# Tuning a nanobody against a DUF1617 family protein

The starting design is a nanobody (VHH) that lies across several helices and a neighboring loop of its target, a DUF1617 family protein from Actinomycetes. All structures and binding effects described here are computed, and none has been measured.

Target sequence: MSIIITNQYLTSICELLASLPLAGAASRARSKVLAMTTLAAQDLAESELELAREHALCDTTGTPEVDGDGHIRFATPEQAAAFIQARGVLLAERAELSGPSYTTMARTLYEALTELTRPFSGDEAAAYDHLCDALEAHLAATKEEVSGDE

Starting design: EVQLVESGGGLVKPGGSLRLSCAASGFIFSIYPMAWFRQAPGKEREFVSAIDPNGVTFYADSVKGRFTISRDNAKNSLYLQMNSLRAEDTAVYYCARRKGGPGFLSADYADYWGQGTLVTVSS

The predicted pose of the binder on its target:
């Protein structure tokens, strides 16, 4: 019953949602999804830090050390490569946006998104596409649960 | 439109202090890592400090213990408290928005920059 968003799109989806001029129920639905994606983006930032701690040289407080160019210090190029690879996996992982009675909210937001006439390009278009796909998948899954098994 | 506007630069004697501010608008400030960079005349831009969305801070060795980065998400503002200033700290200081997490603090991963504020440390 969760709305599923891939981590790499969280910040761009937050920005997209914040940018939409919506009214009434659509605006309330947008605000609820925006709040959930904001929390998920903050959780992702914490996960990225933990991942950096696992691979990087850290100071006495456990914070990754950085050089004058802003690069995280690694003991070896192999640890740097491992961090990059593991971060790629983390960004491909899914965040679950869950809570009570989100199906009506999801339908309301999805319908508002499909009625938009403004063009999207670049990162915003990718965020729009991903959000719409996530809402579609959620709504389809909810329909199957209601009508499944009898 | 994304905007980052630095302020608080000026002339100060060695050992003195300054507090820089960066007013952010046009984006959801609270979900982005933010950073300060600086560029001395004739040199490349260098990392100074960063702060992630959850308040975890990072410092270049050259400023650690003297500079303190902070953010106020309610005011969409980023700050840099600079103490025990040295002549070597003379530079234009830039506020930057970051796209990546802690492993991606270099200038290559900043997608928006302010105009800069000049800090001069001189006798």
């Amino acid at each position: 019953m969760s709305i599923i968003i891939t981590n790499q799109y969280l910040t761009s989806i937050c920005e997209l949602l914040a940018s939409l001029p919506l009214a009434g129920a659509a605006s309330r639905a947008r605000s609820k999804v925006l709040a959930m994606t904001t929390l998920a983006a903050q959780d992702l930032a914490e996960s990225e830090l933990e991942l950096a701690r696992e691979h990087a040289l850290c100071d006495t407080t456990g914070t990754p050390e950085v050089d004058g160019d802003g690069h995280i210090r690694f003991a070896t190029p192999e640890q740097a490569a491992a961090f990059i690879q593991a971060r790629g996996v983390l960004l491909a992982e899914r965040a679950e946006l869950s809570g009570p009675s989100y199906t009506t909210m999801a339908r309301t937001l999805y319908e508002a998104l499909t009625e938009l006439t403004r063009p999207f390009s670049g990162d915003e278009a990718a965020a729009y596409d991903h959000l719409c796909d996530a809402l579609e998948a959620h709504l389809a899954a909810t329909k199957e649960e209601v009508s499944g098994d009898e | 439109e994304v905007q980052l506007v630095e302020s608080g630069g000026g002339l100060v004697k060695p050992g003195g202090s300054l507090r820089l501010s960066c007013a952010a608008s046009g984006f959801i400030f609270s979900i982005y890592p933010m950073a300060w960079f600086r560029q001395a005349p004739g040199k490349e831009r260098e990392f100074v400090s960063a702060i992630d969305p959850n308040g975890v801070t990072f410092y270049a060795d050259s400023v650690k213990g003297r500079f303190t980065i902070s953010r106020d998400n309610a005011k969409n503002s980023l700050y840099l408290q600079m103490n025990s200033l040295r002549a070597e700290d003379t530079a234009v200081y830039y506020c930057a928005r970051r796209k990546g997490g802690p492993g991606f603090l270099s200038a290559d991963y900043a997608d928006y920059w302010g105009q800069g504020t000049l800090v001069t440390v001189s006798s």

Numbering is sequential along each chain and follows no antibody scheme. In the binder's CDR1, Ile28, Ile31 and Tyr32 cover a helical patch around target Cys14, Glu15 and Thr38. CDR2 runs past target Gln42, Ala45 and Leu49 to the loop at Val66. CDR3 reaches target Leu49 and the helix bearing Arg87, and hydrogen-bonds backbone to backbone with target Gly70. From the framework, Phe47 rests on the target loop and Lys64 forms a salt bridge with target Asp59.

Each round makes substitutions in the working design, the best binder so far, and is compared with it.

1. What does p.Gly26Lys do in CDR1? It is predicted to be neutral. Gly26 only grazes target Glu15, and the lysine finds no lasting partner despite carrying the opposite charge. A flexible side chain near an acid does not necessarily form a salt bridge. Gly26 stays.

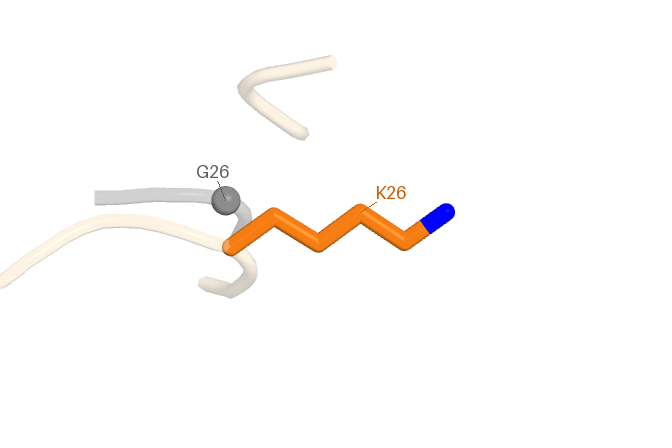
Close-up of p.Gly26Lys, with the old side chain gray and the new one orange; target residues, blue in these views, are too distant to appear here. Each close-up shows one of several predicted models, with close polar atoms joined by dashes; only those that persist from model to model count as bonds in the text.

2. How does p.Ile28Tyr/p.Ile31Asp/p.Gly100Lys/p.Leu105Tyr fare across CDR1 and CDR3? It ranks far lower and is dropped. The variant cannot be placed reliably, so its contacts are unknown. Ile31 had nestled among target Thr11, Cys14, Thr38 and Ala41, where burying an aspartate could be costly. The tyrosines add bulk at occupied sites, and Lys100 may bring positive charge near target Arg87. None can be singled out as the cause.

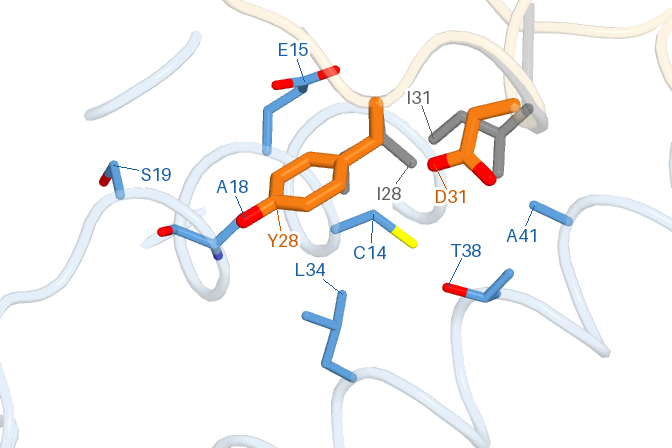
The p.Ile28Tyr/p.Ile31Asp substitutions, laid onto the earlier pose near target Cys14, Glu15, Ala18, Thr38 and Ala41.

3. What follows when p.Phe104Asp replaces a CDR3 ring with an acid? Predicted binding is about the same, and Phe104 is retained. The ring lies against target Phe83, Ile84 and Arg87, whereas aspartate only skims target Gly70 and His71. Binder Phe58 gains contact with target Leu49, which may compensate, or the ring may contribute less than its contacts suggest.

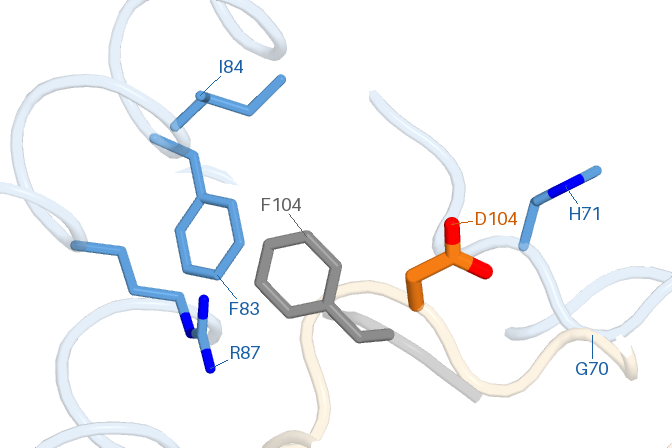
The p.Phe104Asp site with target Gly70, His71, Phe83, Ile84 and Arg87.

4. Does p.Ile28Thr in CDR1 alter predicted affinity? It is expected to reduce affinity and is not kept. Isoleucine sits against target Cys14, Glu15 and Ala18. Threonine gives up that packing, while keeping the backbone hydrogen bond to Glu15 and adding a side-chain bond to it. Binder Tyr32 meanwhile loses its own bond to Glu15, suggesting that the new hydroxyl competes with an existing partner.

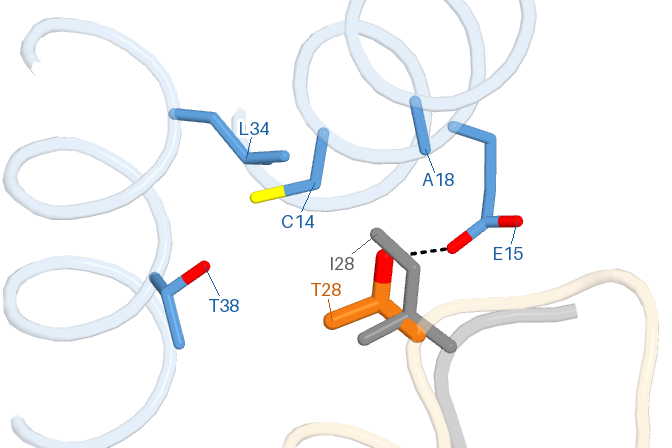
The p.Ile28Thr site beside target Cys14, Glu15 and Ala18.

5. Where does p.Tyr32His, also in CDR1, rank? It comes out about level, so Tyr32 remains. Histidine preserves the hydrogen bond to target Glu15 but lacks tyrosine's packing against that residue. A smaller ring seems sufficient here if it can still donate the bond.

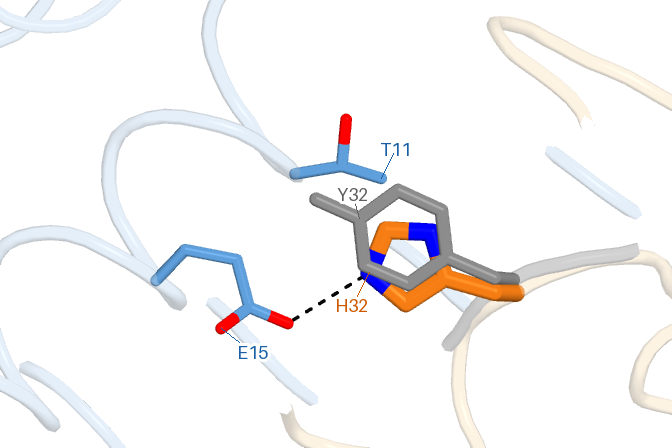
Close-up of p.Tyr32His with target Thr11 and Glu15.

6. What is the effect of p.Asn54His in CDR2? The variant is predicted to bind worse and is set aside. Like asparagine, histidine hydrogen-bonds to the backbone of target Gln42, and it also leans on target Gln42 and Glu46. Elsewhere, binder Ser106 loses its packing against target Gly70. The ring may fit awkwardly against the helix, but the contacts give no clear explanation.

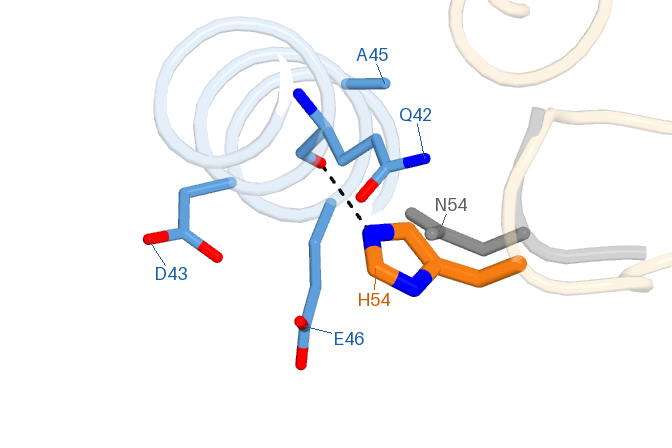
The p.Asn54His site alongside target Gln42, Asp43, Ala45 and Glu46.

7. What happens with p.Ile28Met/p.Ile31Thr/p.Val56Ile/p.Leu105Val, spread over all three CDRs? The set is predicted to be strongly deleterious and is discarded. No dependable bound structure emerges. Each replaced residue had touched the target: Ile28 and Ile31 around target Cys14, Val56 at target Leu49, and Leu105 at target Val66 and Gly70. Modest changes in shape and polarity may add up when they disturb several patches together.

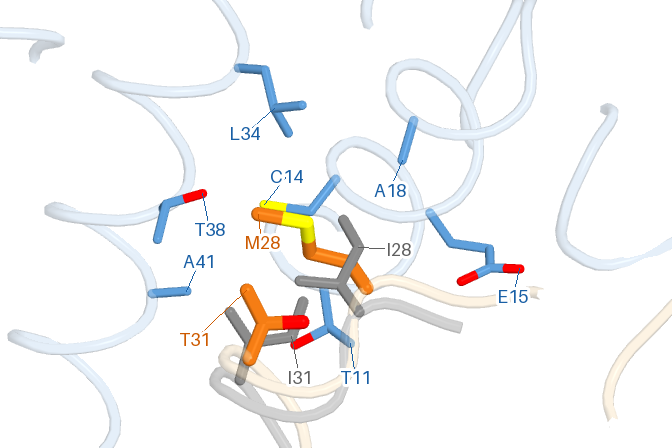
The p.Ile28Met/p.Ile31Thr substitutions near target Thr11, Cys14, Glu15, Ala18 and Thr38.

8. How does p.Ile31Thr/p.Pro53Asp/p.Gly100Ala/p.Leu105Ile compare? It is expected to reduce affinity greatly, and the working design stands. Its placement is too uncertain to read contacts from. In CDR2, an acid replaces the proline that rested on nonpolar target Ala45, a plausible cost. As in rounds 2 and 7, binder Ile31 and Leu105 both change, which casts suspicion on those positions without isolating either.

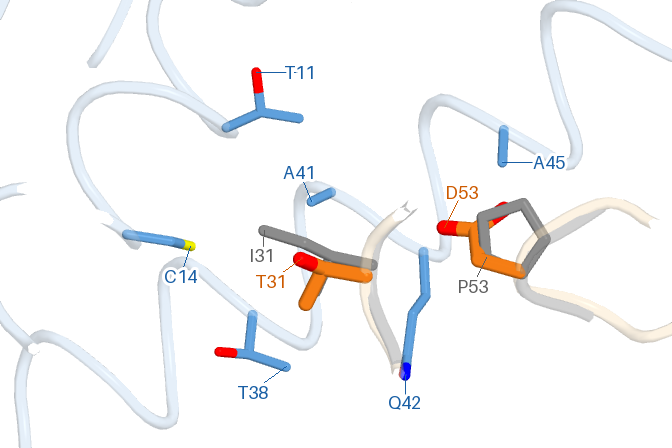
The p.Ile31Thr/p.Pro53Asp substitutions, overlaid on the earlier pose with target Thr11, Cys14, Thr38, Ala41, Gln42 and Ala45.

9. What does p.Ile28Ser bring to CDR1? It ranks lower, so isoleucine stays. Serine behaves like threonine: it keeps the backbone bond to target Glu15, adds a side-chain bond, and loses the packing against target Cys14, Glu15 and Ala18. Binder Tyr32 again loses its hydrogen bond to Glu15, strengthening the inference that a small hydroxyl-bearing residue here upsets the arrangement.

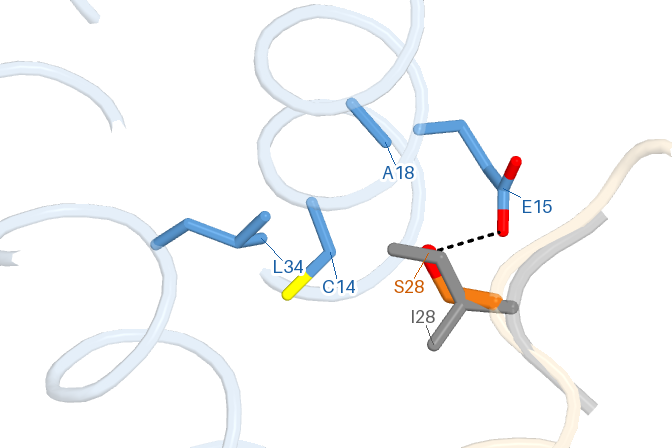
Close-up of p.Ile28Ser with target Cys14, Glu15, Ala18 and Leu34.

10. Does p.Lys99His in CDR3 shift the ranking? It leaves the ranking essentially unchanged and is not adopted. Lysine only brushes target Asp123, and histidine holds no consistent contact, so little is at stake. Binder Ser106 loses its packing against target Gly70 here too, making that loss alone an unlikely explanation for round 6.

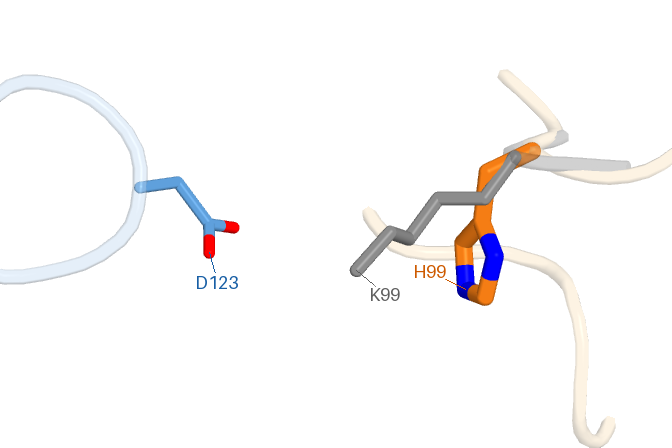
The p.Lys99His site and target Asp123.

11. What comes of p.Asp52Phe/p.Gly101Arg/p.Pro102Ile/p.Phe104Ile in CDR2 and CDR3? The combination is predicted to bind worse and is rejected. Arg101 presses against target Arg87, which glycine scarcely reached, and the like charges probably repel. Ile102 keeps proline's contacts with target Glu48 and Leu49, but Phe52 finds no stable partner and Ile104 leaves the patch around target Phe83. Binder Ile28 and Pro53 lose packing against target Glu15 and Ala45, respectively, while binder Asn54 trades its bond to target Gln42 for contact with Glu46. The cost cannot be assigned to one substitution.

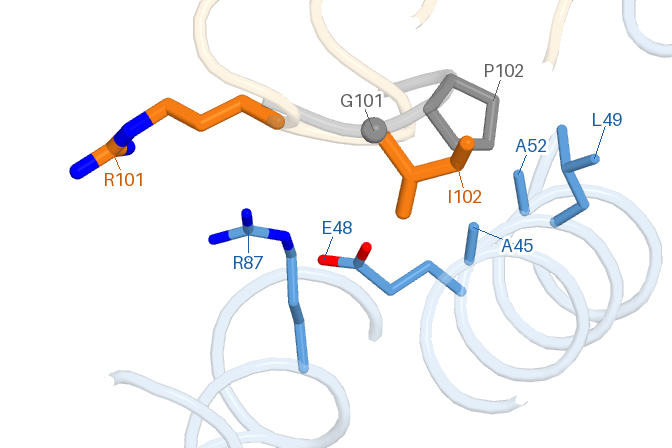
The p.Gly101Arg/p.Pro102Ile substitutions among target Glu48, Leu49, Ala52 and Arg87.

12. How does CDR3 take p.Lys99Arg? The substitution is predicted to be neutral, and Lys99 stays. Arginine retains the positive charge but does not turn lysine's faint contact with target Asp123 into a lasting interaction. Together with the histidine result, this suggests that position 99 is peripheral.

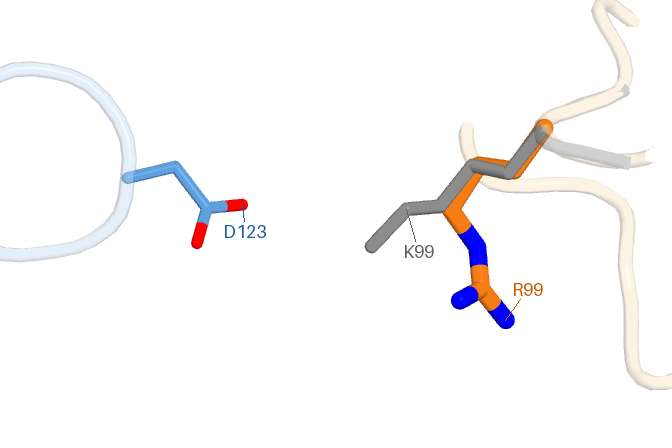
Close-up of p.Lys99Arg with target Asp123.

13. What does an added CDR3 acid, p.Ala107Glu, do? No appreciable change in affinity is expected, and alanine is kept. Both side chains make only glancing contact with target Asp69. The glutamate presumably stays exposed enough to water to avoid much repulsion.

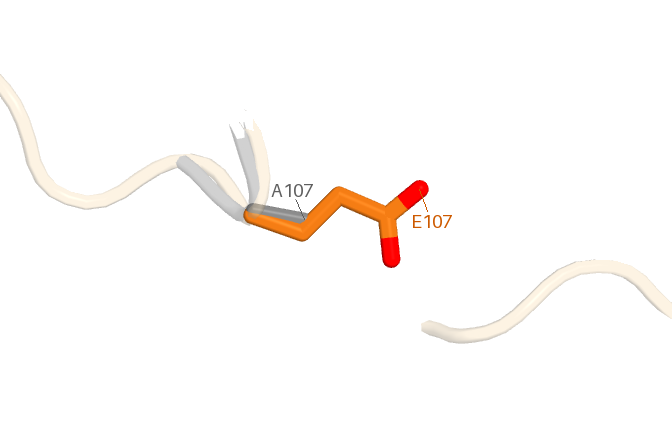
The p.Ala107Glu site, with no target residue near enough to be drawn.

14. Where does p.Asp52Leu in CDR2 leave the design? It ranks about the same and is not carried forward. Aspartate hardly reaches target Ala45, whereas leucine makes hydrophobic contact with target Leu49. However, binder Ile31 loses target Ala41, binder Pro53 loses target Ala45, and binder Asn54 moves its hydrogen bond from the backbone of target Gln42 to Glu46. The gains and losses appear to cancel.

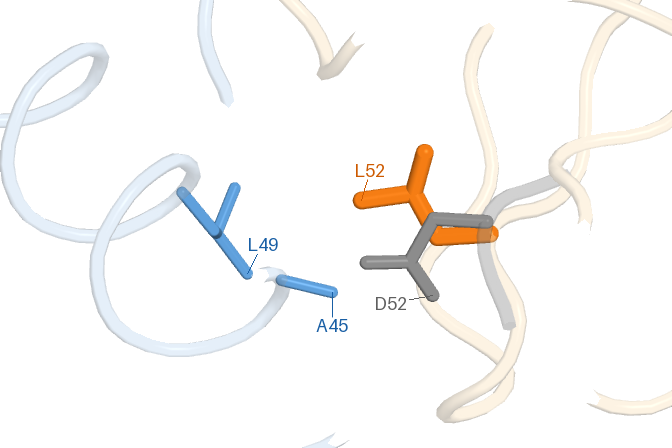
The p.Asp52Leu site with target Ala45 and Leu49.

15. How does p.Thr57Tyr, farther along CDR2, perform? It is predicted to be deleterious, so Thr57 is retained. Threonine and tyrosine each just skirt target Thr63, and the contacts do not account for the difference.

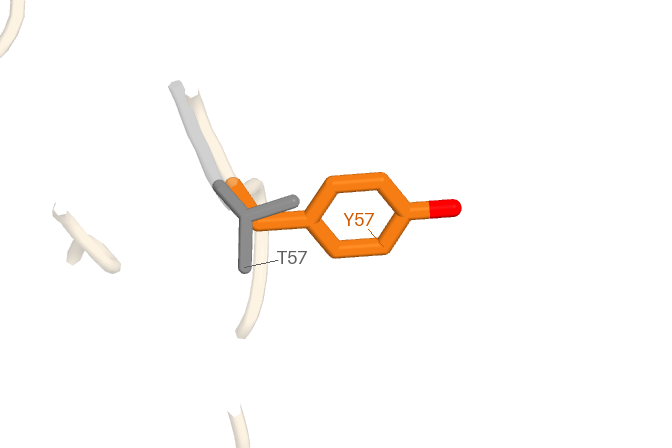
Close-up of p.Thr57Tyr, with no target residue within drawing range.

16. What is the result of p.Ile28Val in CDR1? It is expected to enhance affinity, and this variant becomes the working design. Valine keeps both the backbone hydrogen bond and the packing at target Glu15, but no longer lies against target Cys14 and Ala18, so those contacts look dispensable. It is nearly threonine's shape without the hydroxyl, which points to polarity as the trouble in rounds 4 and 9. Why it surpasses isoleucine is not evident from the contacts.

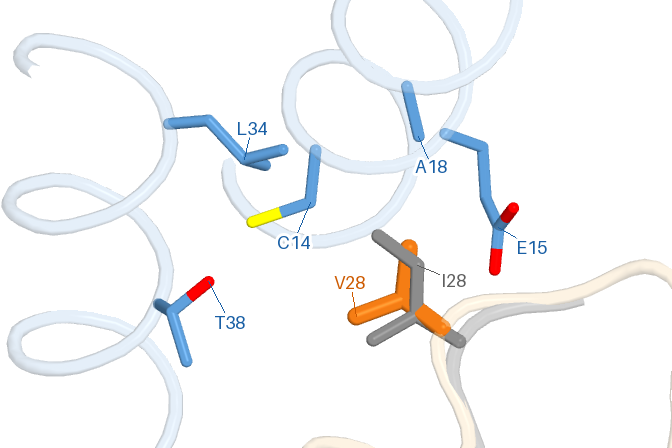
The p.Ile28Val site near target Cys14, Glu15 and Ala18.

17. How does p.Val28Pro/p.Ser30Asn/p.Tyr32Arg/p.Val56Tyr fare in CDR1 and CDR2? It is predicted to be neutral overall, so the Val28 design continues. Arg32 replaces tyrosine's hydrogen bond to target Glu15 with a salt bridge. Tyr56 keeps valine's contact with target Leu49 and adds hydrogen bonds to target Arg53 and Thr63. Pro28 regains target Cys14 and Ala18 but, lacking a backbone NH, loses the bond to Glu15. Asn30 also gives up serine's backbone bond to target Gln42. The new side-chain interactions may merely offset the lost backbone ones.

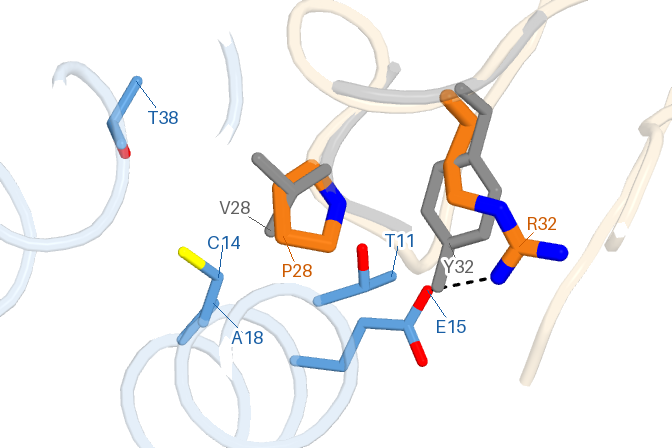
The p.Val28Pro/p.Tyr32Arg substitutions with target Thr11, Cys14, Glu15, Ala18 and Thr38.

18. What does p.Phe58Leu/p.Arg98Met/p.Gly100Glu/p.Pro102Ile do in CDR2 and CDR3? The variant is predicted to bind better, and all four substitutions enter the working design. Glu100 forms a salt bridge with target Arg87, which glycine only grazed. Packing otherwise shrinks: Leu58 keeps target Val66 but releases Thr63 and Pro64, and Ile102 keeps target Leu49 but releases Glu48 and Ala52. Binder Leu105 and Ser106 lose packing against target Val66 and Gly70, respectively. Position 98 has no persistent target contact before or after. The salt bridge is a plausible source of the gain, though no variant tests it alone.

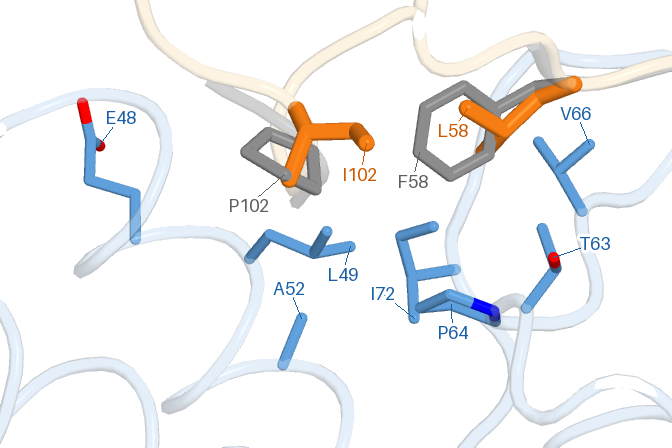
The p.Phe58Leu/p.Pro102Ile substitutions with target Glu48, Leu49, Ala52, Thr63, Pro64 and Val66.

The best design overall carries p.Ile28Val/p.Phe58Leu/p.Arg98Met/p.Gly100Glu/p.Pro102Ile. It ranks far higher than the starting design, and its interface is predicted with confidence.

Final design: EVQLVESGGGLVKPGGSLRLSCAASGFVFSIYPMAWFRQAPGKEREFVSAIDPNGVTLYADSVKGRFTISRDNAKNSLYLQMNSLRAEDTAVYYCARMKEGIGFLSADYADYWGQGTLVTVSS

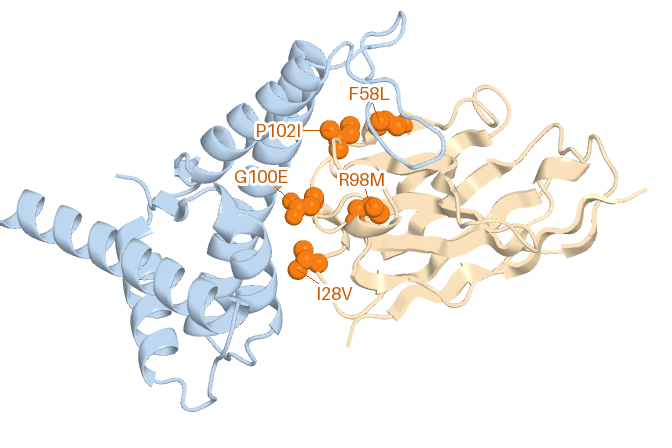
The whole final complex, with the target pale blue, the binder pale orange and the side chains that differ from the start as orange spheres.

Against this target, the predictions favor compact nonpolar side chains supported by well-placed polar partners. Around target Glu15, that means valine at binder position 28, with its backbone free to bond, and a hydrogen-bond donor such as tyrosine or histidine at 32. Binder Ile31 and Leu105 are prudent to keep, since every steep drop changes both, although neither is tested alone.

Along the helix from target Gln42 to Leu49, the favored binder offers Pro53, a small polar Asn54, and aliphatic Val56 and Ile102. It holds the target loop through Phe47 and Leu58 at target Val66, and through backbone bonds from Phe47, Leu105 and Ser106 to target Gly68 or Gly70. Its charges are complementary, with Lys64 facing target Asp59 and Glu100 facing target Arg87. Binder positions 26, 99, 104 and 107 tolerate the single substitutions tried.

The predictions disfavor serine or threonine at binder position 28, histidine at 54 and tyrosine at 57. Less certainly, they warn against positive charge beside target Arg87 and against reshaping the CDR1 patch and the Leu105 loop contact together. Added contacts alone are a poor guide to predicted affinity, because a new interaction here often comes at the expense of an existing one.